# Design review of a minibinder for Sphingomonas ZapB

The target was cell division protein ZapB from Sphingomonas.

Target sequence: MRAMMTDERLISTIERIERALVRLESRNGARSAGDPAVVEALGQLQVRYDRLAEREQRLRERATAALDRLTALIDQQKAG

Starting binder sequence: SMSKKELIKLAQKTLKASEQFNANIGKIITALNKEADSLLKKAKGPADKKAIYAKYEAKFKNVLKALDANSKKFSKVLSQL

In silico complex, binder last:
């Protein structure tokens, strides 16, 4: 597990994905909106992306909770 | 340059890989907690416990890095749309 970015990068990534999906929906009315297969695929991407983002957030919360526990144990040992 | 349909297929493939990655990370977090707890039960003193805390703190920091890297990969695919 080597490649890394900060929590700030995760937030930026989510925002970029949201803007890309909004952009796709806007272009839907302008040009390729007539292709039902493209419209359906974009809708499925949005649903799966939302689900992925929720699962990633829960995983981050689990890892952060583990870090907080370990940090507290380190601090307890120093005190005692 | 890639067509819109090709970009959608790439995004679908990348999303599927990211879903599998998230499942694997969940298993890793569970295993790391279990390993740390087992080693702490066997630790012979404060120095042993401190080393275990530091080792697993580093491992969880790497988990967060891996989550960020996975999010970046998907964002890169979407930025091409």
């Amino acid at each position: 597990m080597r490649a890394m970015m900060t929590d700030e990068r995760l937030i930026s990534t989510i925002e970029r994905i949201e803007r890309a999906l909004v952009r796709l929906e806007s272009r839907n009315g302008a040009r390729s909106a007539g292709d039902p297969a493209v419209v359906e695929a974009l809708g499925q991407l949005q649903v799966r992306y939302d689900r992925l983002a929720e699962r990633e957030q829960r995983l981050r919360e689990r890892a952060t909770a583990a870090l907080d526990r370990l940090t507290a144990l380190i601090d307890q040992q120093k005190a005692g | 340059s890639m067509s819109k349909k090709e970009l959608i297929k790439l995004a679908q493939k990348t999303l599927k890989a990211s879903e599998q990655f998230n499942a694997n990370i969940g298993k890793i977090i569970t295993a790391l907690n279990k390993e740390a707890d087992s080693l702490l039960k066997k630790a012979k003193g404060p120095a042993d416990k401190k080393a275990i805390y530091a080792k697993y703190e580093a491992k969880f920091k790497n988990v967060l890095k891996a989550l960020d890297a996975n999010s970046k990969k998907f964002s890169k695919v979407l930025s091409q749309l």

All structures and mutation effects described here were inferred from computational predictions rather than measured.

## The central helical contacts and their flanks

Binding was evaluated for a mutant of the starting binder carrying Ile25 to Phe and Ala69 to Tyr, which together hurt predicted binding. Ile25, in helix 1, had rested against target Leu59, while Ala69, in helix 2, had no consistent partner. The mutant could not be placed reliably on the target. An aromatic ring may have crowded target Leu59, but neither mutation was tested alone. The starting design remained the template, the best design so far and the basis for further mutants.

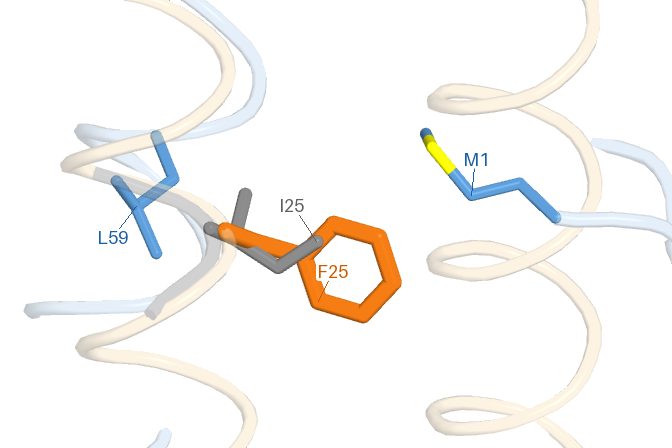
Ile25 to Phe is overlaid on the template's pose near target Met1 and Leu59, with the old side chain gray, the new one orange and target residues blue. The close-ups each come from a single predicted structure, whose polar contacts are dashed; the text counts only contacts that most of the models share.

Leu67 to Tyr with Asp68 to Ala was expected to weaken the complex, and the pair was dropped. In helix 2 of the template, Leu67 lay against target Leu59 and Arg60, and Asp68 formed a salt bridge with that arginine. No dependable pose emerged for the mutant. Either the bulkier ring or the missing negative charge could have been responsible.

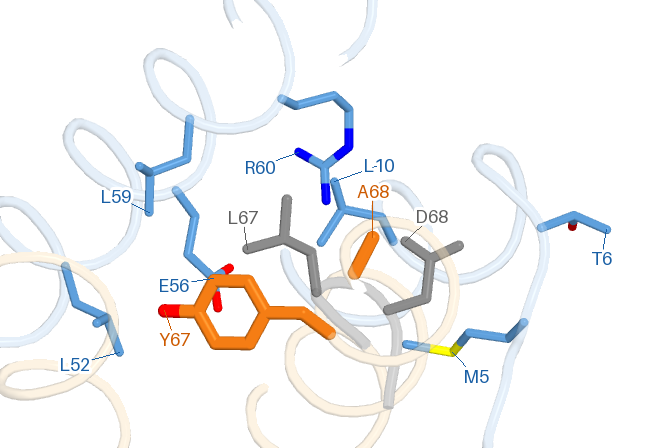
Leu67 to Tyr and Asp68 to Ala are overlaid on the template's pose, with target residues including Glu56, Leu59 and Arg60.

With Val63 to Trp and Leu78 to Val, both in helix 2, predicted affinity was lower than the template's. Val63 had only grazed target Ala63, and Leu78 had made no lasting contact. The mutant's placement was uncertain, and these sparse contacts did not explain the loss.

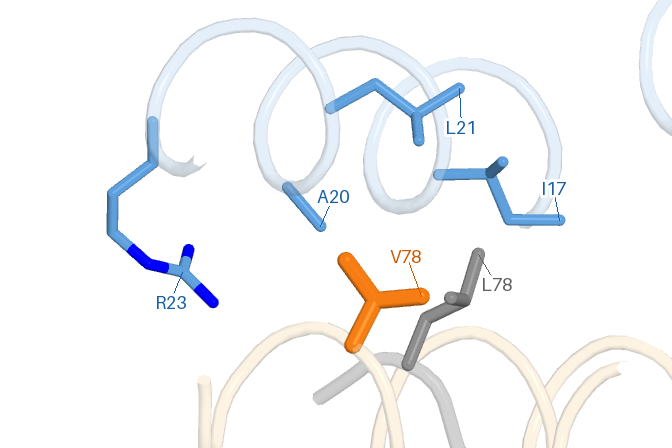
Leu78 to Val is overlaid on the template's pose near target Ile17, Ala20, Leu21 and Arg23.

The binder was next modified through Glu19 to Val and Lys61 to Glu, and its modelled affinity fell. Glu19 in helix 1 had formed a salt bridge with target Arg48, and Lys61 in helix 2 had leaned on target Leu67. Valine cannot keep that bridge, and glutamate offers a leucine less hydrocarbon than lysine does. Both explanations remained tentative, as the mutant had no trustworthy pose.

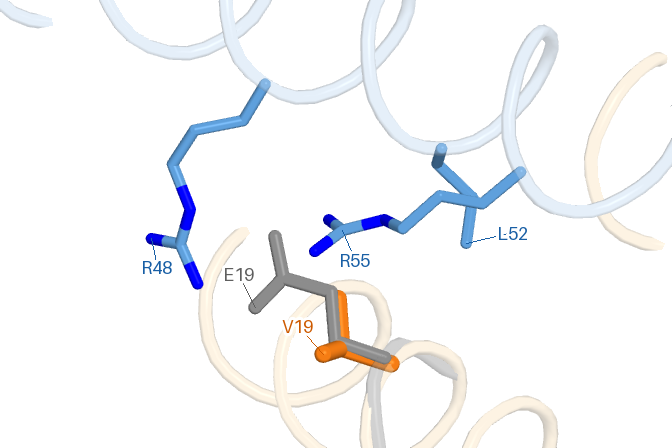
Glu19 to Val is overlaid on the template's pose beside target Arg48, Leu52 and Arg55.

## The start of helix 1

When Lys4 to Arg was put into the binder, predicted affinity held about level. Lys4 had sat near the like charges of target Arg31 and Arg27. The arginine lay against target Arg31 and Val38, while binder Phe74 gained a backbone hydrogen bond to target Tyr49 and binder Val77 reached target Leu21. The retained positive charge may have offset these contacts, and the template kept its lysine.

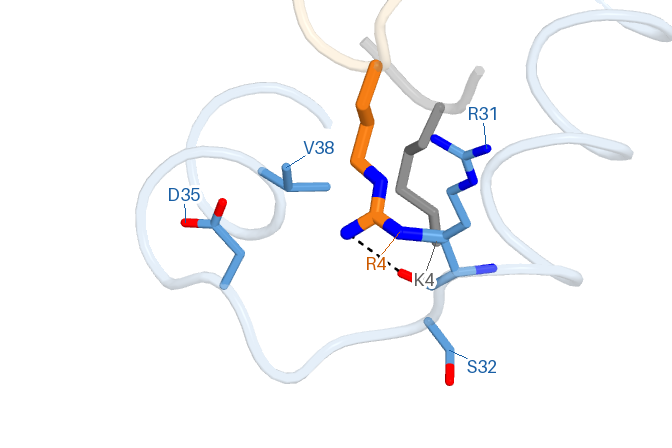
Lys4 to Arg is shown in the mutant's pose with target Arg31, Ser32, Asp35 and Val38.

## The target surface from Arg62 to Gln77

Binding was evaluated for Glu57 to Ala, which greatly helped predicted binding. This helix 2 glutamate had lain against target Leu67, whereas the alanine met target Leu70. A carboxylate is costly to shield from water among leucines, so a small, nonpolar, helix-favoring residue probably suited the patch better. This mutant became the template.

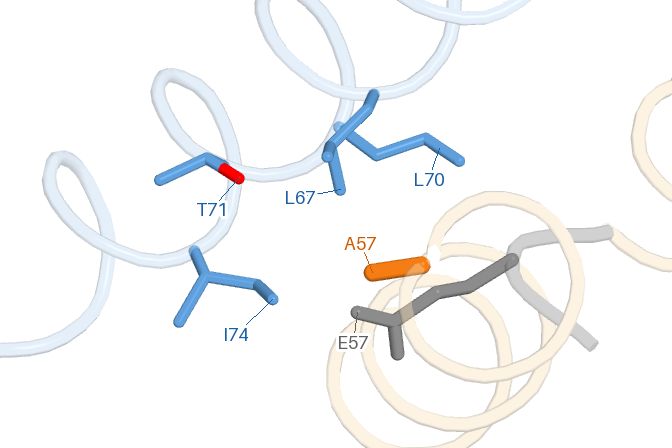
Glu57 to Ala is shown with target Leu67, Leu70, Thr71 and Ile74.

Thr30 to Gln, in helix 1, was expected to leave the strength of the complex essentially unchanged, and was not kept. Threonine had hydrogen-bonded to target Arg62, which glutamine only brushed. That bond apparently contributed little, perhaps because water could substitute for it.

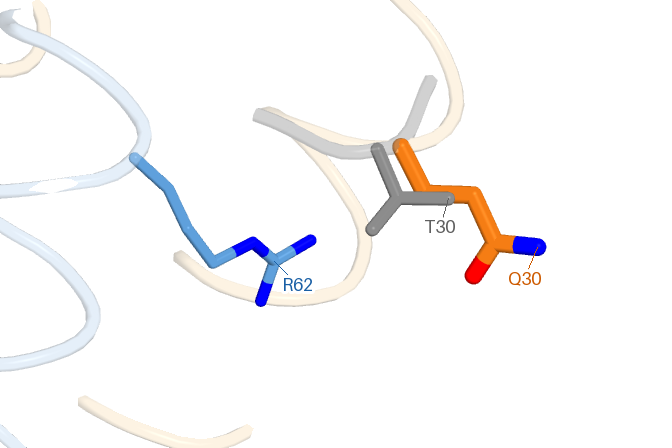
Thr30 to Gln is shown in the mutant's pose beside target Arg62.

The Tyr53 to Lys mutant's predicted affinity seemed about the same as the template's. The helix 2 tyrosine had covered target Leu70, Leu73, Ile74 and Gln77, of which lysine retained Leu73 and Ile74. Its long hydrocarbon stem may have stood in adequately for the ring. Tyr53 stayed.

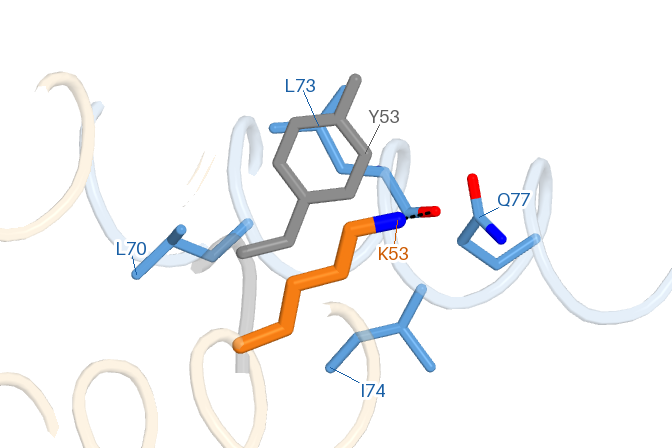
Tyr53 to Lys is shown with target Leu70, Leu73, Ile74 and Gln77.

## Helix 2 and the middle of the interface

The binder was modified through Val63 to Trp, this time alone, and its computed affinity fell. Valine's glancing contact with target Ala63 gave way to tryptophan lying against target Ala3. Binder Ser75 picked up target Tyr49, but binder Ile29 lost target Leu59, suggesting that the large ring disturbed the central packing. It may also have contributed to the loss when paired with Leu78 to Val.

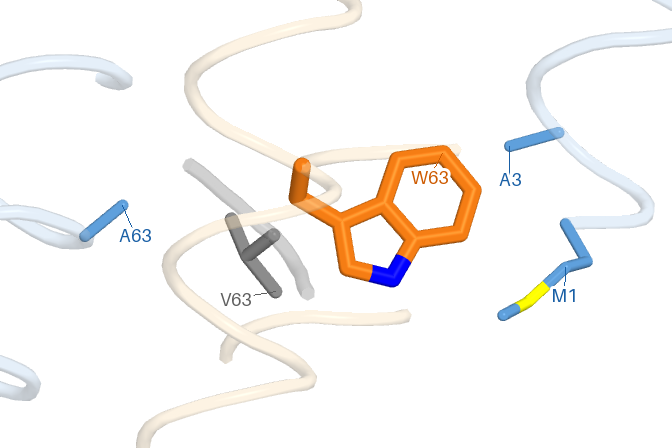
Val63 to Trp is shown with target Met1, Ala3 and Ala63.

When Lys73 to Phe was introduced in helix 2, predicted affinity held. Lysine had touched target Ile11, whereas phenylalanine settled among target Ile17, Ala20 and Leu21 in a shifted pose. Binder Ile28 reached target Thr6, and binder Val77 and Gln80 reached target Leu24. The added packing brought no evident advantage, and the mutation was set aside.

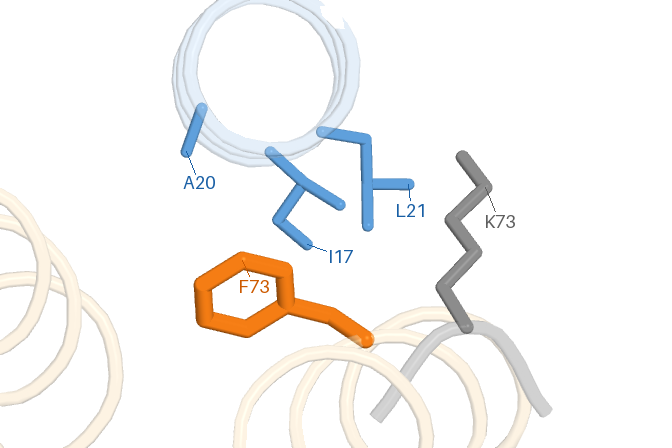
Lys73 to Phe is shown in the mutant's pose with target Ile17, Ala20 and Leu21.

Binding was evaluated for Leu64 to Met, which hurt it in the prediction. The helix 2 leucine had fitted against target Arg60 and Ala63, while methionine met target Ala63 and Thr64. The binder moved, and its Tyr53 lost target Leu70. Binder Met2 gained target Arg27, and binder Lys5 gained contact with target Val38 and a salt bridge to target Asp35, without making up the difference. Branched leucine probably seated the helix better than flexible methionine.

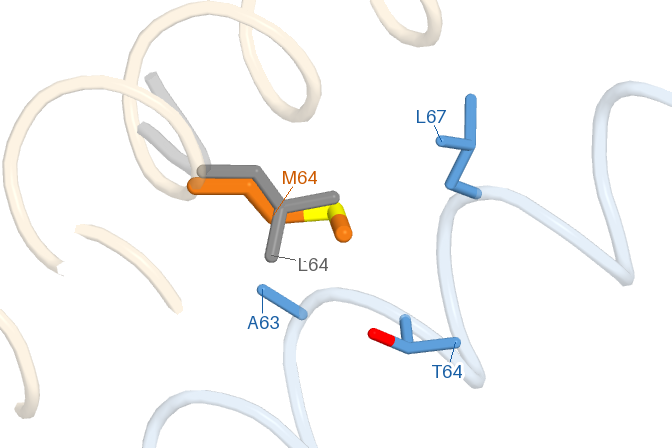
Leu64 to Met is shown in the mutant's pose with target Ala63, Thr64 and Leu67.

Gly26 to Pro was expected to weaken the complex. Glycine had lightly touched target Leu59 and Arg62. Proline pressed against that leucine, but binder Ile29 lost its own contact there, and binder Thr30 lost its hydrogen bond to target Arg62. Lacking a backbone amide hydrogen, proline plausibly distorted helix 1, so the template kept glycine.

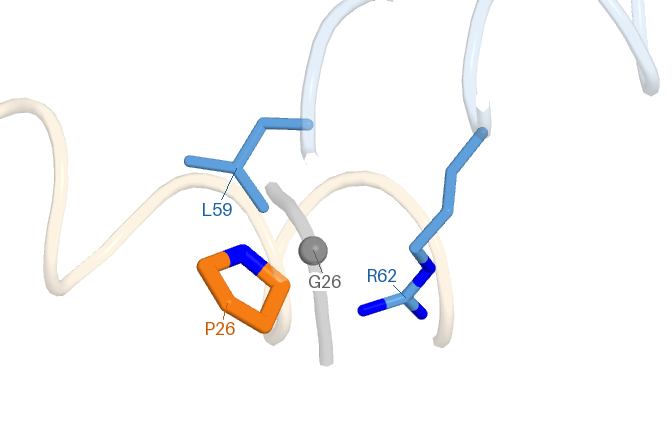
Gly26 to Pro is shown with target Leu59 and Arg62.

## The start of helix 2 and the length of helix 1

The Lys50 to Leu mutant's predicted affinity was higher than the template's. Near the start of helix 2, lysine had only skimmed target Ile74 and Gln77, whereas leucine nestled against both. A nonpolar side chain likely covered the isoleucine better, extending the hydrophobic patch used by binder Tyr53 and Ala57. Leu50 joined Ala57 in the template.

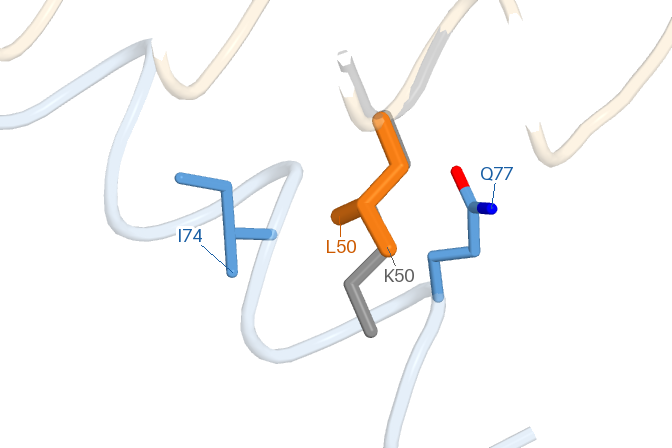
Lys50 to Leu is shown in the mutant's pose with target Ile74 and Gln77.

The new template was modified through Phe21 to Arg, and its modelled affinity held steady. Although the pose changed, neither residue at this helix 1 position engaged the target consistently, which may explain why such different chemistry was tolerated. Phe21 was retained.

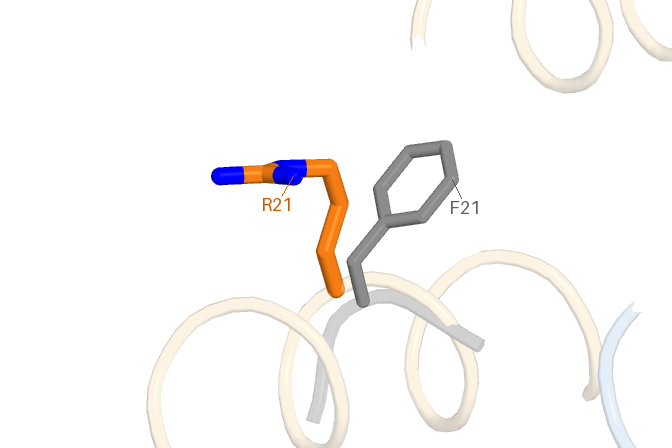
Phe21 to Arg is shown in the mutant's pose, with no target residue near enough to draw.

When Tyr56 to Met went into helix 2, predicted affinity stayed about the same. Methionine rested on target Leu70, which tyrosine had scarcely reached. In the altered pose, binder Leu7, Thr14 and Asn22 met target Ala20, Thr13 and Leu52, respectively. These contacts yielded no clear benefit, and the mutation was not carried forward.

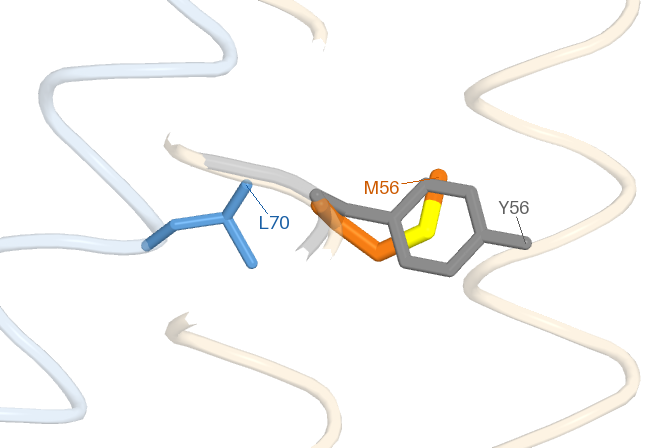
Tyr56 to Met is shown in the mutant's pose beside target Leu70.

Ser18 to Ala with Ile29 to Asn was expected to weaken the complex severely. In helix 1, Ser18 had contacted target Leu52, and Ile29 had lain across target Leu59 and Arg62. The mutant could not be positioned with confidence. Placing a polar amide against a leucine was the more plausible cause, though the paired mutations could not be separated.

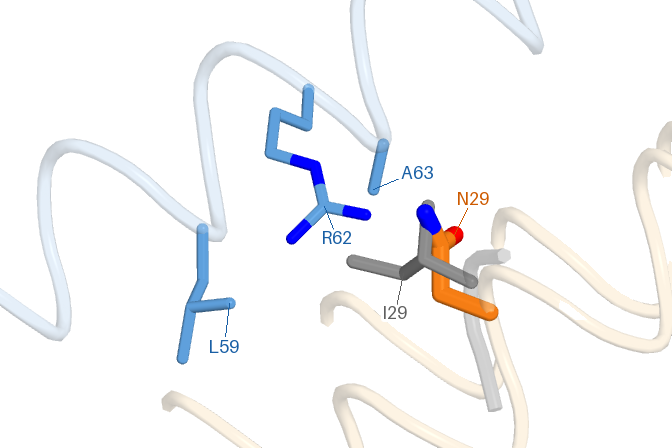
Ile29 to Asn is overlaid on the template's pose with target Leu59, Arg62 and Ala63.

## The edges and ends of the interface

The Ala66 to Val mutant's computed affinity appeared to match the template's. This helix 2 alanine had no regular partner, and valine just reached target Asp7. The pose moved, bringing binder Leu10, Thr14 and Asn22 against target Ile17, Ile14 and Leu52, respectively. The position seemed peripheral, and alanine stayed.

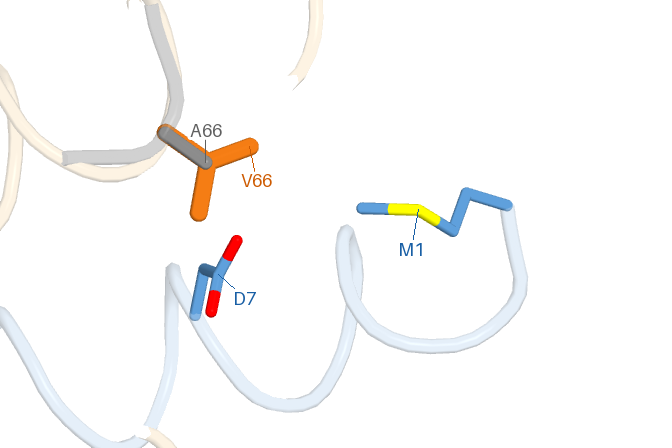
Ala66 to Val is shown in the mutant's pose with target Met1 and Asp7.

The binder was modified through Lys4 to Leu and Phe74 to Val, and its predicted affinity rose. Lys4 had no stable contact in this template, while leucine lightly touched target Leu24 and Val38. In helix 2, Val74 kept phenylalanine's partners, target Tyr49 and Leu52, and elsewhere binder Glu19 gained packing against target Arg48. Removing a positive charge near target arginines could have helped, as could a closer fit of the smaller valine, but neither was isolated. Both mutations entered the template.

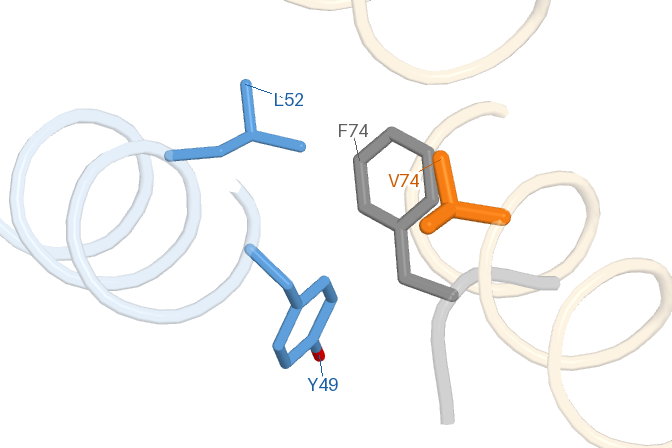
Phe74 to Val is shown in the mutant's pose with target Tyr49 and Leu52.

When Ala47 to Met was put into the start of helix 2, predicted affinity held. Alanine's faint contact with target Gln77 disappeared, as did the backbone hydrogen bond from binder Pro46 to that glutamine. Methionine found no steady partner. These outer contacts appeared dispensable, and the template was left as it was.

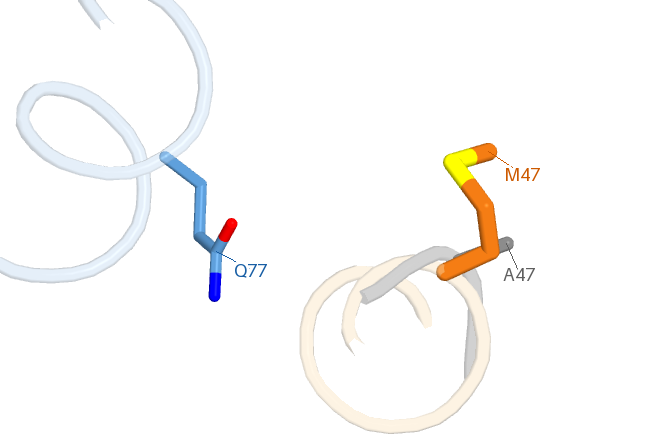
Ala47 to Met is shown beside target Gln77.

## The whole interface

The best design overall carried Lys4 to Leu, Lys50 to Leu, Glu57 to Ala and Phe74 to Val. It was predicted to bind far better than the start, with a confidently modelled interface.

Final binder sequence: SMSLKELIKLAQKTLKASEQFNANIGKIITALNKEADSLLKKAKGPADKLAIYAKYAAKFKNVLKALDANSKKVSKVLSQL

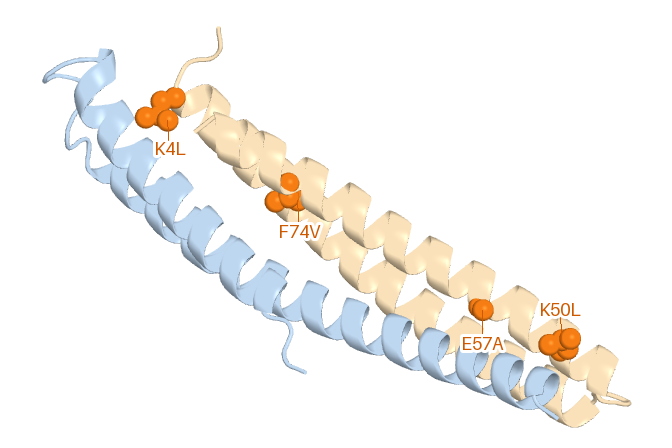
The final complex is shown with the target pale blue, the binder pale orange and the side chains that differ from the start as orange spheres.

The predictions favored a binder that laid nonpolar side chains along the target's helical face from Leu42 to Ile74. The clearest preferences were for alanine at binder position 57, against target Leu70, and leucine at position 50, against target Ile74, each replacing a charged residue. Between them, position 53 accepted either tyrosine or lysine. Binder Leu4 and Val74 were favored as a pair. Binder Ile8, Leu15 and Phe60 also lined the modelled interface but were never varied.

In the center, around target Leu59, Arg60 and Ala63, the predictions favored leucine over methionine at binder position 64. They also supported keeping the binder's aliphatic Ile25, Ile29 and Leu67, and its acidic Glu19 and Asp68 opposite target Arg48 and Arg60, although that evidence came only from double mutants.

The choices to avoid in the binder were glutamate at 57, proline at 26 and tryptophan at 63, and less certainly aromatic rings at 25 or 67 and a polar residue at 29. The substitutions tried at 21, 30, 47, 56, 66 and 73 made little predicted difference, and extra contacts with the target's N-terminal region in a shifted pose were not in themselves a sign of a better design.